# Nanobody design against a Flavobacterium lipid A phosphoethanolamine transferase

Target sequence, possibly a single domain of the enzyme: MALILIIYRRYLWFSSLEYQSSFAGSNNRNTINTTLYENLLLRYFGKNWIGADIAFRYNATLDGFQNNSYLEFGRKFTPNNMFYIHPSVAFGGQKAYNYGIEVGILTLF

Starting nanobody, numbered sequentially like the target: QVQLQESGGGLVQAGGSLRLSCAASGRTFNVDIMGWFRQAPGKEREFVAAVFVKSGSTYNADSVKGRFTISRDNAKNTVSLQMNSLKPEDTAVYYCAALVRHPGLIAPIEYWGQGTQVTVSS

Computed backbone of the complex, before any changes:
């Protein structure tokens, strides 16, 4: 279920609840059975934005949480090119990492 | 990689109706939100209405609630805006937009159409 609450001036707030389930094929051993609750908030300043996201993920196969939170800063240089940086932290008993940072350029063709 | 083409704009008298359409093409399977924005001369672009592709839930700006209805035709990848009880202040260029979540970003990727003129005469 996806829920959007507000597009107001320079803000975007999005909240969602999603269940993902797959049968791993007999060969793949990847069983997906997760519930995800996510909230994100963005604020735009011209071609720039800052955002925050927090996601709570319960993995039923591992019987544990794989949560994370992101901050994001970005800037559009052209309609098709943007720079971003988003540090993150993971938390929960079944987390896959402790913290990370990604910096990059995204180009749309 | 989403291309948007608007149609249905034109001149209409106050109190009349128009139906705008937006056809999406390209890699449309990842589109999360489609919607309409408008920009009157000398004003900032403002939100009009949006639909969530997966759930079908809709959201309208307060200024158009009860008069405008957004709908989506899943089979044709089109979004429509039915505009009723039109007022001179609805005069603007209307833009179709599509929002796509990219796995590596919090901010969605925005695709925009070229716009279609709606003029409401008194």
């Amino acid at each position: 279920m996806a829920l959007i609450l507000i597009i107001y001036r320079r803000y975007l707030w999005f909240s969602s609840l999603e269940y993902q389930s797959s049968f791993a094929g007999s060969n793949n051993r990847n069983t997906i059975n997760t519930t995800l609750y996510e909230n994100l908030l963005l604020r735009y300043f011209g071609k720039n934005w800052i955002g925050a996201d927090i996601a709570f993920r319960y993995n039923a196969t591992l019987d544990g949480f794989q949560n994370n939170s992101y901050l994001e800063f970005g800037r559009k240089f052209t309609p098709n090119n943007m720079f971003y940086i988003h540090p993150s932290v993971a938390f929960g008993g079944q987390k896959a990492y402790n913290y990370g940072i990604e910096v990059g350029i995204l180009t749309l063709f | 990689q989403v291309q948007l083409q608007e149609s249905g704009g034109g001149l209409v008298q106050a109190g009349g109706s128009l139906r705008l359409s937006c056809a999406a093409s390209g890699r449309t399977f990842n589109v999360d939100i489609m919607g309409w924005f408008r920009q009157a001369p000398g004003k900032e672009r403002e939100f009009v209405a949006a639909v969530f592709v997966k759930s079908g839930s809709t959201y309208n700006a307060d200024s158009v609630k009860g008069r405008f209805t957004i709908s989506r035709d899943n089979a044709k990848n089109t979004v429509s805006l039915q505009m009723n009880s039109l007022k001179p202040e609805d005069t603007a260029v209307y833009y179709c937009a599509a929002l796509v979540r990219h796995p590596g970003l919090i901010a969605p990727i925005e695709y925009w159409g070229q716009g279609t003129q709606v003029t409401v005469s008194s």

All structures and binding outcomes here are computed predictions, and none has experimental support.

## CDR2 and the middle of CDR3

The predicted binding verdict on F52L/P108F was an improvement over the starting nanobody. In CDR3, Pro108 had only grazed target Leu12, Leu42 and Tyr44, whereas Phe108 settled against Leu12, Phe14 and Leu42. In CDR2, position 52 moved from target Phe14 to Ala2 and Leu5, and binder Tyr59 also reached Leu5. The larger ring plausibly filled an underused hydrophobic patch, although neither swap was tested alone. This candidate became the template, the design on which further swaps were made.

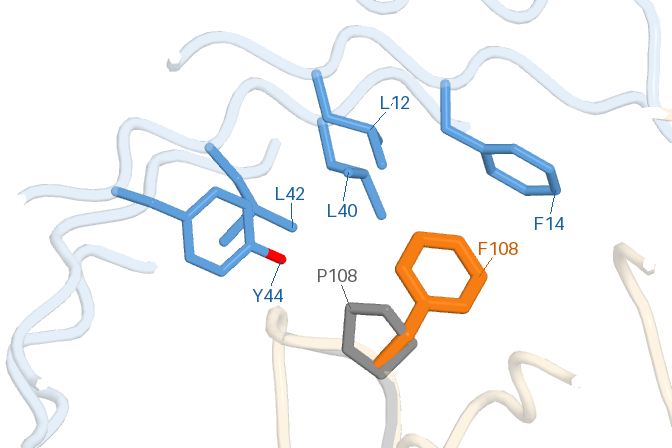
P108F beside target Leu12, Phe14, Leu40, Leu42 and Tyr44, with the old side chain gray, the new one orange and target residues blue. Each close-up shows one of several predicted models, with close polar atoms joined by dashes; some don't hold up in repeat predictions, and the text doesn't count them.

K54R/F108R/I109E was probably a far worse binder, according to the prediction. No reliable pose emerged. In the template, CDR2 Lys54 had no stable partner, but Phe108 covered target Leu12, Phe14 and Leu42, and Ile109 touched target Leu108. Putting charges at two nonpolar contacts was a likely cause, since burying a charge means stripping away its water. The swaps were dropped.

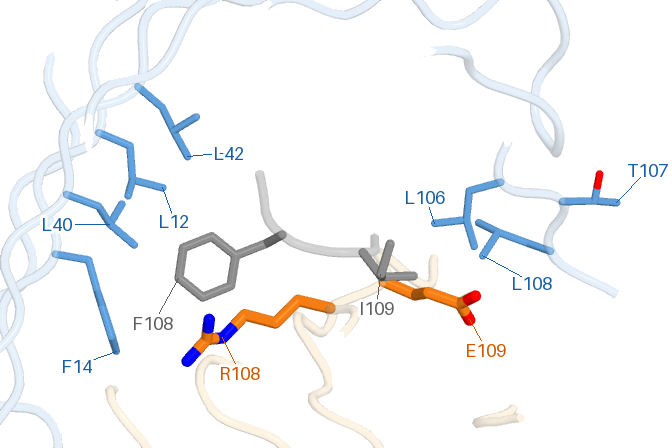
F108R and I109E laid onto the earlier pose, near target Leu12, Phe14, Leu40, Leu42 and Leu106 to Leu108.

The L99F/H102Y/A107L candidate outperformed the template in predicted binding. Among these CDR3 positions, Phe99 reached target Ile7, where Leu99 had lacked a steady contact. Tyr102 stayed against target Leu106, and Leu107 kept alanine's contact with target Trp49 and its backbone hydrogen bond to Glu72. Binder Glu44 and Arg101 gained salt bridges to target Arg9 and Asp53, respectively, while binder Glu110 lost one to Lys76. Extra nonpolar bulk may have seated the loop better, but no single swap could take the credit. All three entered the template.

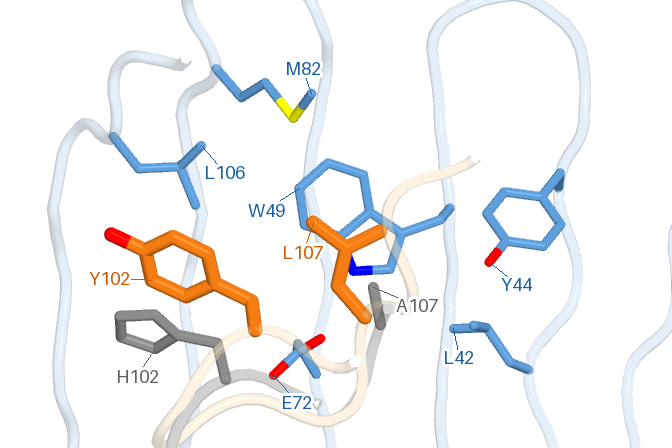
A107L and H102Y among target Leu42, Tyr44, Trp49, Glu72, Met82 and Leu106.

For I106S/L107W, the verdict was weaker predicted binding. Ile106 had lain across target Leu40, Gly51, Ala52, Asp53, Tyr70 and Glu72. The smaller serine added hydrogen bonds to Trp49 and Tyr70 but let go of the stretch from Gly51 to Asp53. Trp107 spread from target Trp49 onto Tyr44, Lys76, Met82, Leu106 and Leu108, losing the backbone bond to Glu72. The new contacts apparently did not make up for the original fit, and the template stayed.

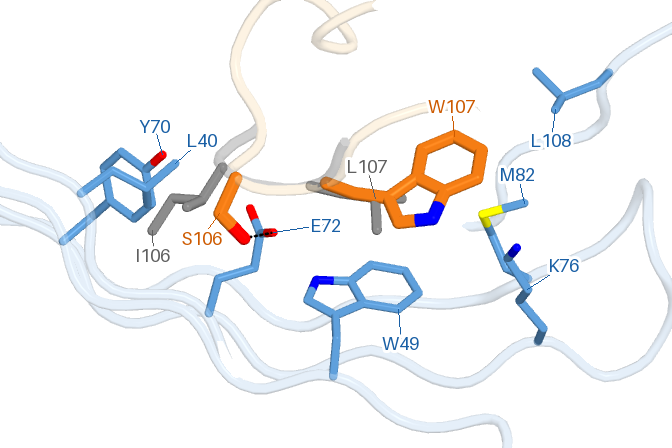
I106S and L107W with target Leu40, Trp49, Tyr70, Glu72, Lys76, Met82 and Leu108.

F108K came out as a likely weaker binder in the model. Lysine still touched target Leu12 and Leu42 and kept the backbone hydrogen bond that Phe108 by then made to Tyr44, but it missed Leu40. Binder Arg101 also lost its salt bridges to target Glu38 and Asp53. A flexible chain with a charged tip seemed a poor substitute for a flat ring among leucines, so Phe108 was retained.

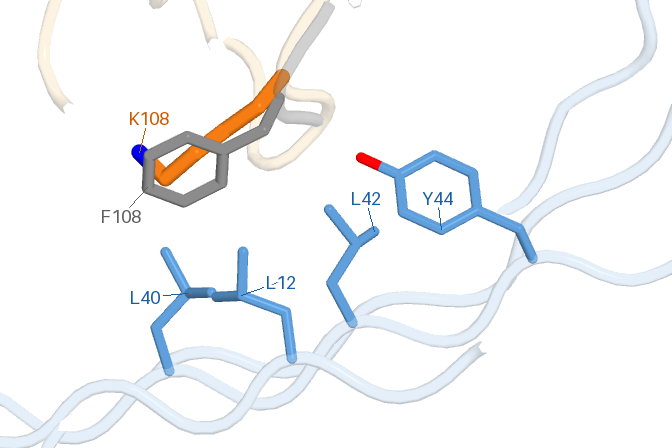
F108K beside target Leu12, Leu40, Leu42 and Tyr44.

## Contacts along CDR3 and the neighbouring loops

Y59W/R101T underperformed the template in predicted binding. In CDR2, Trp59 kept tyrosine's contact with target Leu5 and added Ala2. In CDR3, threonine made no steady contact where Arg101 had paired with target Glu38 and Asp53. Threonine is short and uncharged, so losing those salt bridges was the likelier explanation, though the tryptophan may have contributed. Neither swap was kept.

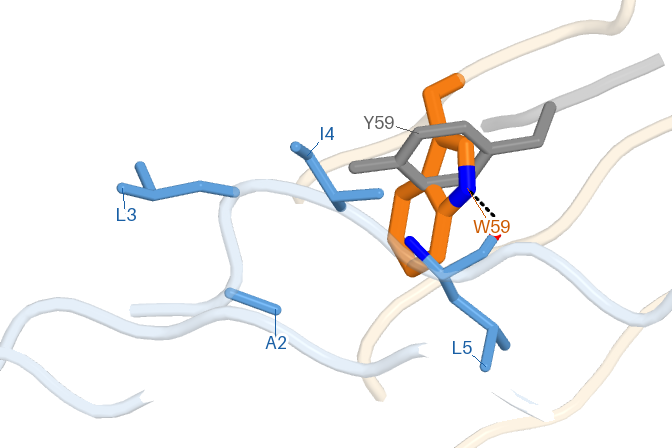
Y59W next to target Ala2, Leu3, Ile4 and Leu5.

The verdict on F99E was a large drop in predicted binding. The model could not place this candidate with confidence. Phe99 had rested on target Ile7, a side chain that offers a carboxylate neither a countercharge nor a hydrogen bond. Because the swap stood alone, it gave good reason to infer that position 99 tolerated a negative charge badly. The template kept its phenylalanine.

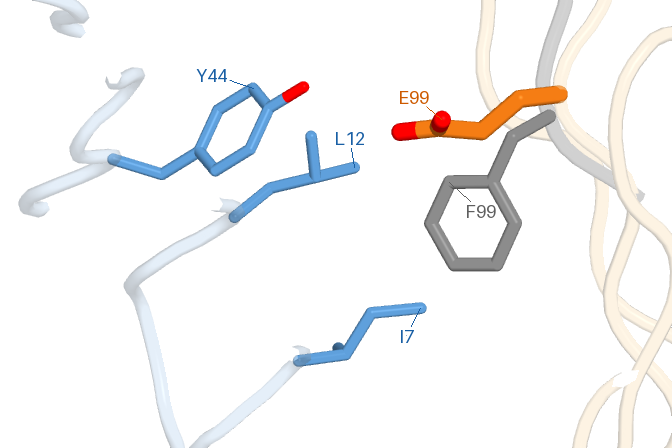
F99E laid onto the earlier pose, with target Ile7, Leu12 and Tyr44.

R27V/L52F/L107V was probably a worse binder in the computed comparison. In CDR1, Arg27 had only brushed target Phe109, and valine found no lasting partner. Phe52 kept target Ala2 and Leu5 and added Phe14, while Val107 preserved both the Trp49 contact and the backbone bond to Glu72. Binder Glu110 slipped off target Tyr44, but these modest changes did not clearly explain the decline. The candidate was set aside.

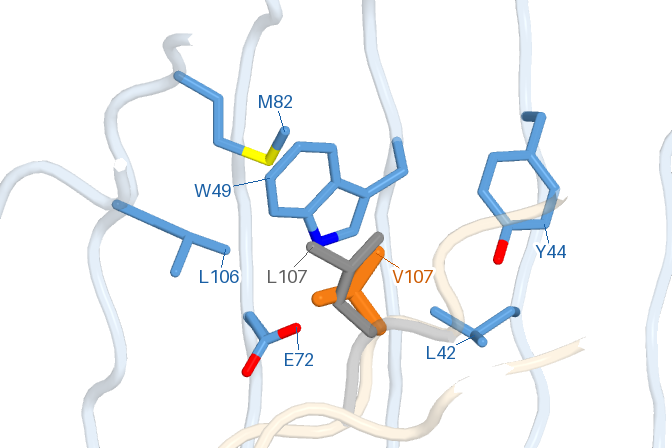
L107V among target Leu42, Tyr44, Trp49, Glu72, Met82 and Leu106.

The L105T candidate fell short of the template in modelled binding. Leu105 had touched target Glu72, Tyr84 and His86, and threonine exchanged His86 for Leu106. Its CDR3 neighbours lost ground too: Ile106 left target Ala52 and Asp53, and Leu107 lost its backbone bond to Glu72. The shorter, more polar, beta-branched side chain may have shifted this whole stretch of loop. Leucine stayed.

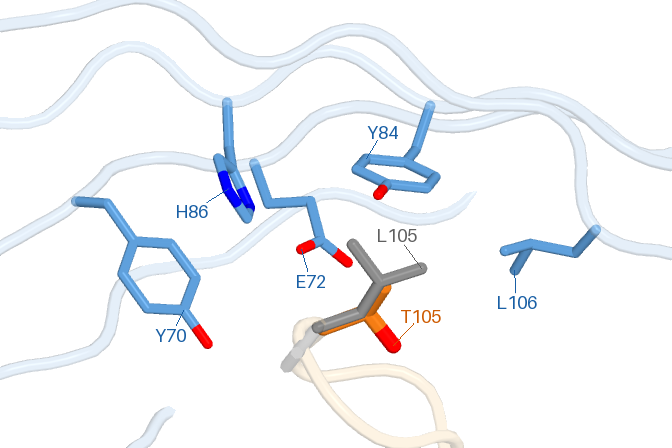
L105T with target Tyr70, Glu72, Tyr84, His86 and Leu106.

Predicted binding worsened sharply with L52E/F108A. Ala108 kept the backbone bond to target Tyr44 but gave up the ring's contacts with Leu12, Leu40 and Leu42. Glu52 touched target Leu3 instead of Ala2 and Leu5, and binder Arg101 lost target Asp53. Emptying one hydrophobic patch while bringing a charge to another probably accounted for the fall, in unknown shares. Both swaps were discarded.

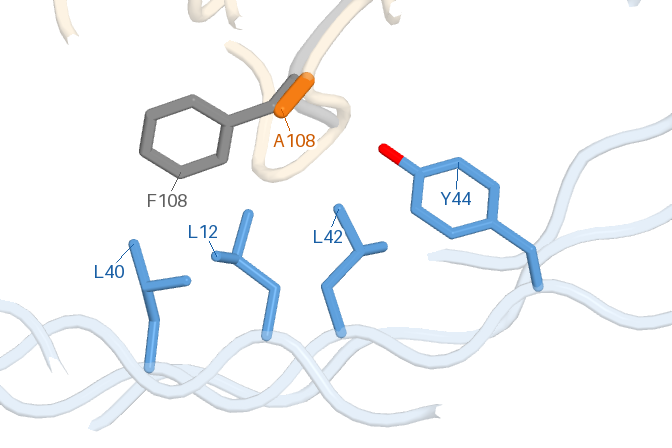
F108A beside target Leu12, Leu40, Leu42 and Tyr44.

Y102F/F108Y was rated a probable step down in binding. Phe102 kept target Leu106 and added Leu108. Tyr108 held target Leu12, Leu42 and the backbone bond to Tyr44 but lost Leu40, as lysine had, and binder Leu105 lost target His86. The added hydroxyl at 108 may have suited the leucine patch poorly, although the paired swap left that uncertain. The template was unchanged.

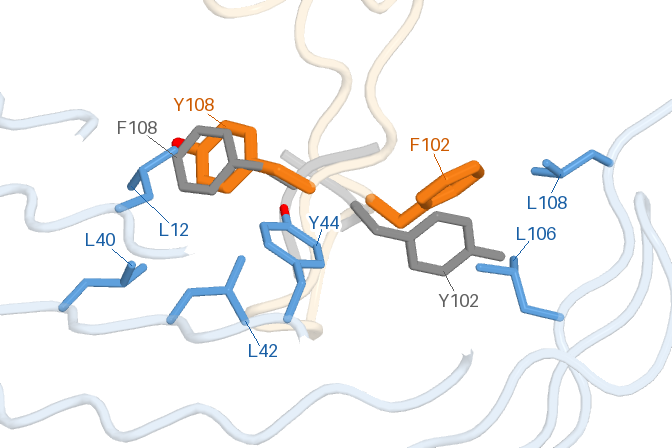
F108Y and Y102F with target Leu12, Leu40, Leu42, Tyr44, Leu106 and Leu108.

## The flanks of CDR3

The E110V candidate surpassed the template in predicted binding. Both glutamate and valine lay against target Tyr44, and no other contact changed. Glu110 had already lost its salt bridge to target Lys76, so valine plausibly helped by replacing an unpaired charge with a nonpolar surface beside the aromatic ring. Val110 joined the template.

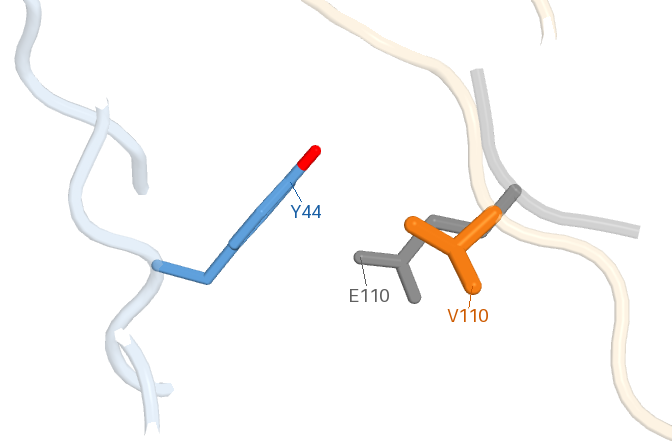
E110V against target Tyr44.

With R27M/F99M, the predicted binding verdict was steady. Neither arginine nor methionine at CDR1 position 27 had a stable target partner. Met99 touched target Ile7, whereas Phe99 in this template touched Leu12. Set beside the glutamate result, this suggested that position 99 needed hydrophobic character more than a ring. The swaps were not carried forward.

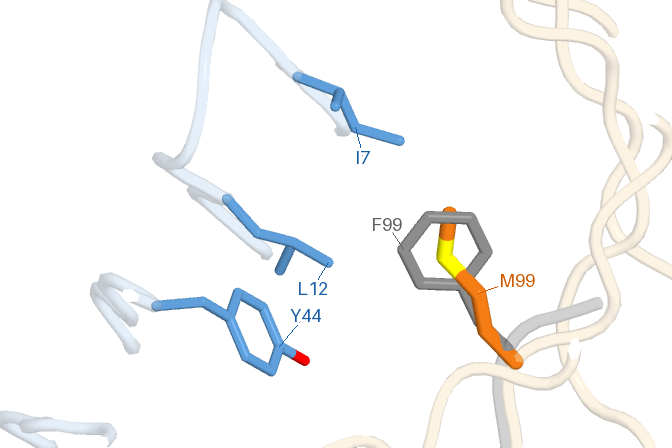
F99M near target Ile7, Leu12 and Tyr44.

Y102I was probably a neutral change for binding, as modelled. Isoleucine met target Leu106 just as tyrosine had, and new hydrogen bonds from binder Gln1 to target Asn80 and from binder Tyr59 to the Ala2 backbone brought no net gain. The Leu106 contact apparently required neither a ring nor a hydroxyl. Tyr102 remained in the template.

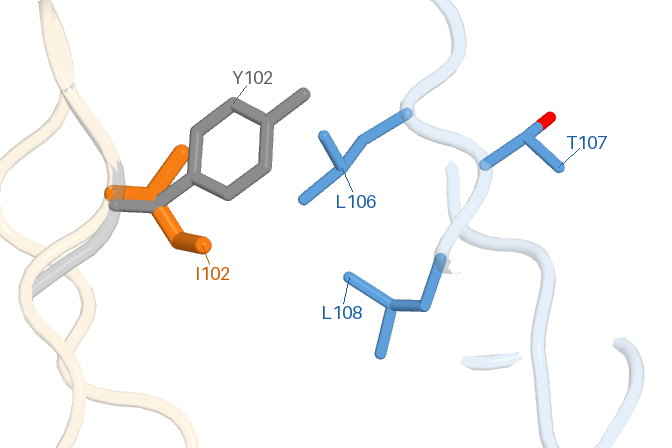
Y102I beside target Leu106, Thr107 and Leu108.

## CDR2 and the target's N-terminal end

The L52Y/Y102F/V110I candidate paralleled the template in predicted binding. Tyr52 kept target Ala2 and traded Leu5 for Met1 and Phe14, while binder Lys54 gained a salt bridge to target Glu18. Phe102 and Ile110 preserved the contacts with target Leu106 and Tyr44. Similar nonpolar coverage may explain the even result, and the template was retained.

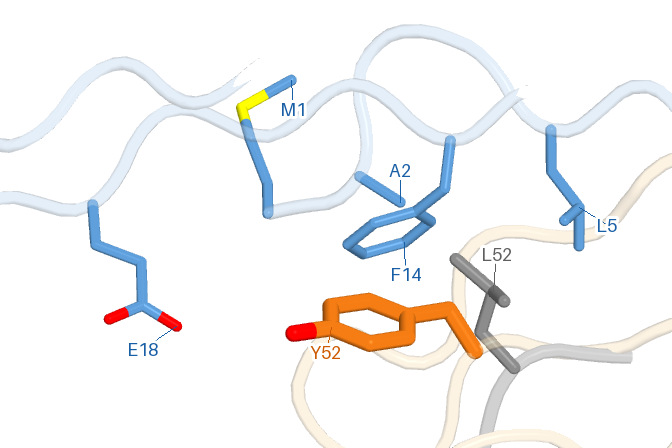
L52Y with target Met1, Ala2, Leu5, Phe14 and Glu18.

The verdict on I33K/L52Y/Y59R was much weaker predicted binding. Ile33 in CDR1 and Leu52 and Tyr59 in CDR2 had all touched target Leu5, and none of their replacements did. Lys33 and Tyr52 turned to target Phe14, Arg59 only skimmed Leu3, and framework Phe47 lost target Ile7. Since Tyr52 had been tolerated in the previous candidate, the new positive charges near this nonpolar strand were the stronger suspects. None of the swaps was adopted.

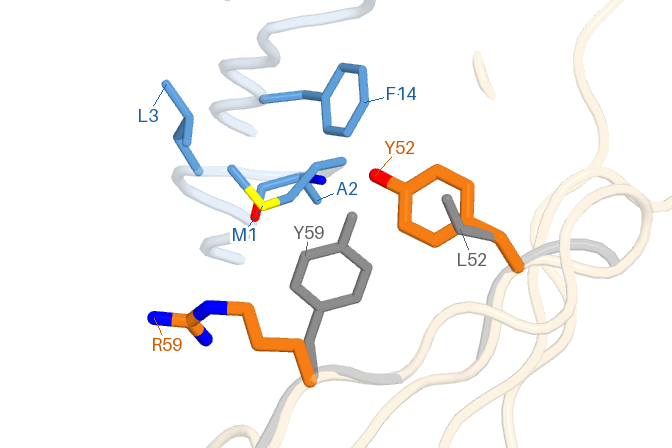
L52Y and Y59R near target Met1, Ala2, Leu3 and Phe14, with the old binder laid onto the new pose.

L52Y/K54S/Y102F was predicted to be a poorer binder. Tyr52 touched only target Met1, binder Tyr59 moved from Leu5 to Ala2, and binder Phe47 and Leu105 lost target Ile7 and His86. Phe102 added target Leu108. Ser54, like the template's lysine, had no steady partner, but it could not form the Glu18 salt bridge seen earlier alongside Tyr52 and Phe102. That may have mattered, although the earlier candidate also carried V110I. The template stood.

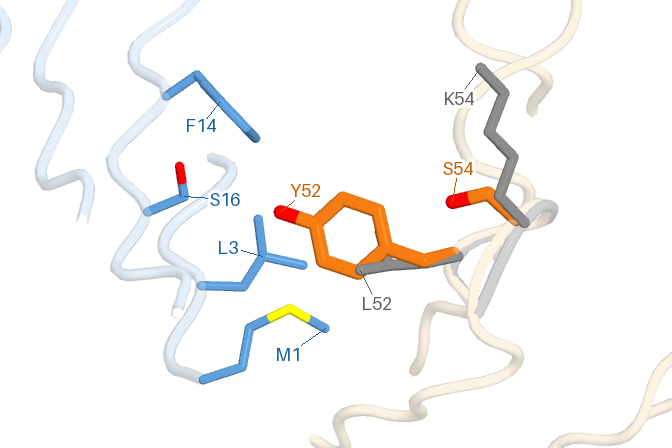
L52Y and K54S near target Met1, Leu3, Phe14 and Ser16, with the old binder laid onto the new pose.

## What the target wants from a binder

The best design overall carried F52L/L99F/H102Y/A107L/P108F/E110V. It was predicted to bind far better than the starting nanobody, with moderate confidence in the modelled interface.

Final sequence: QVQLQESGGGLVQAGGSLRLSCAASGRTFNVDIMGWFRQAPGKEREFVAAVLVKSGSTYNADSVKGRFTISRDNAKNTVSLQMNSLKPEDTAVYYCAAFVRYPGLILFIVYWGQGTQVTVSS

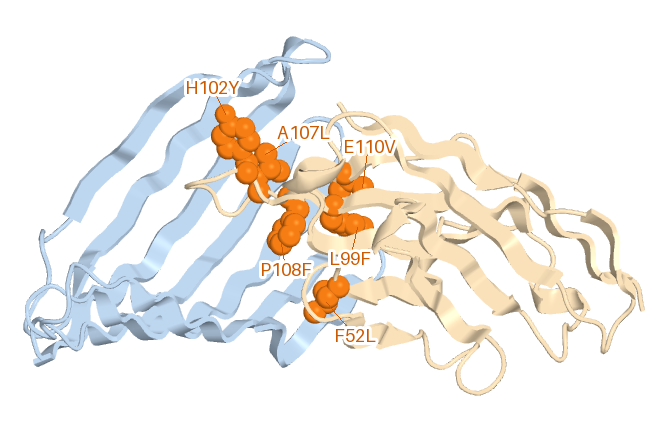
The whole final complex, with the target pale blue, the binder pale orange and side chains that differ from the start as orange spheres.

The predictions favored a largely hydrophobic CDR3 lying across the target's strands. Phenylalanine suited position 108 best, covering target Leu12, Phe14, Leu40 and Leu42. Leu105 fitted against target Tyr84 and His86, Ile106 against Leu40, Ala52 and Tyr70, Leu107 against Trp49, and Ile109 against Met82 and Leu108. Backbone hydrogen bonds to target Glu72 and Tyr44 accompanied this packing. Positions 99, 102 and 110 accepted more than one hydrophobic side chain.

Outside CDR3, the models favored nonpolar cover for target Leu5 from binder Ile33, Leu52 and Tyr59, and for Ile7 from framework Phe37 and Phe47. Charge appeared useful where it had a partner, as with binder Arg101 facing target Glu38 and Asp53. The predictions argued against charges at 99, 108 and 110 and against threonine at 105. With less certainty, since the swaps came in groups, they also disfavored charges at 33, 52, 59 and 109, and serine at 106 paired with tryptophan at 107.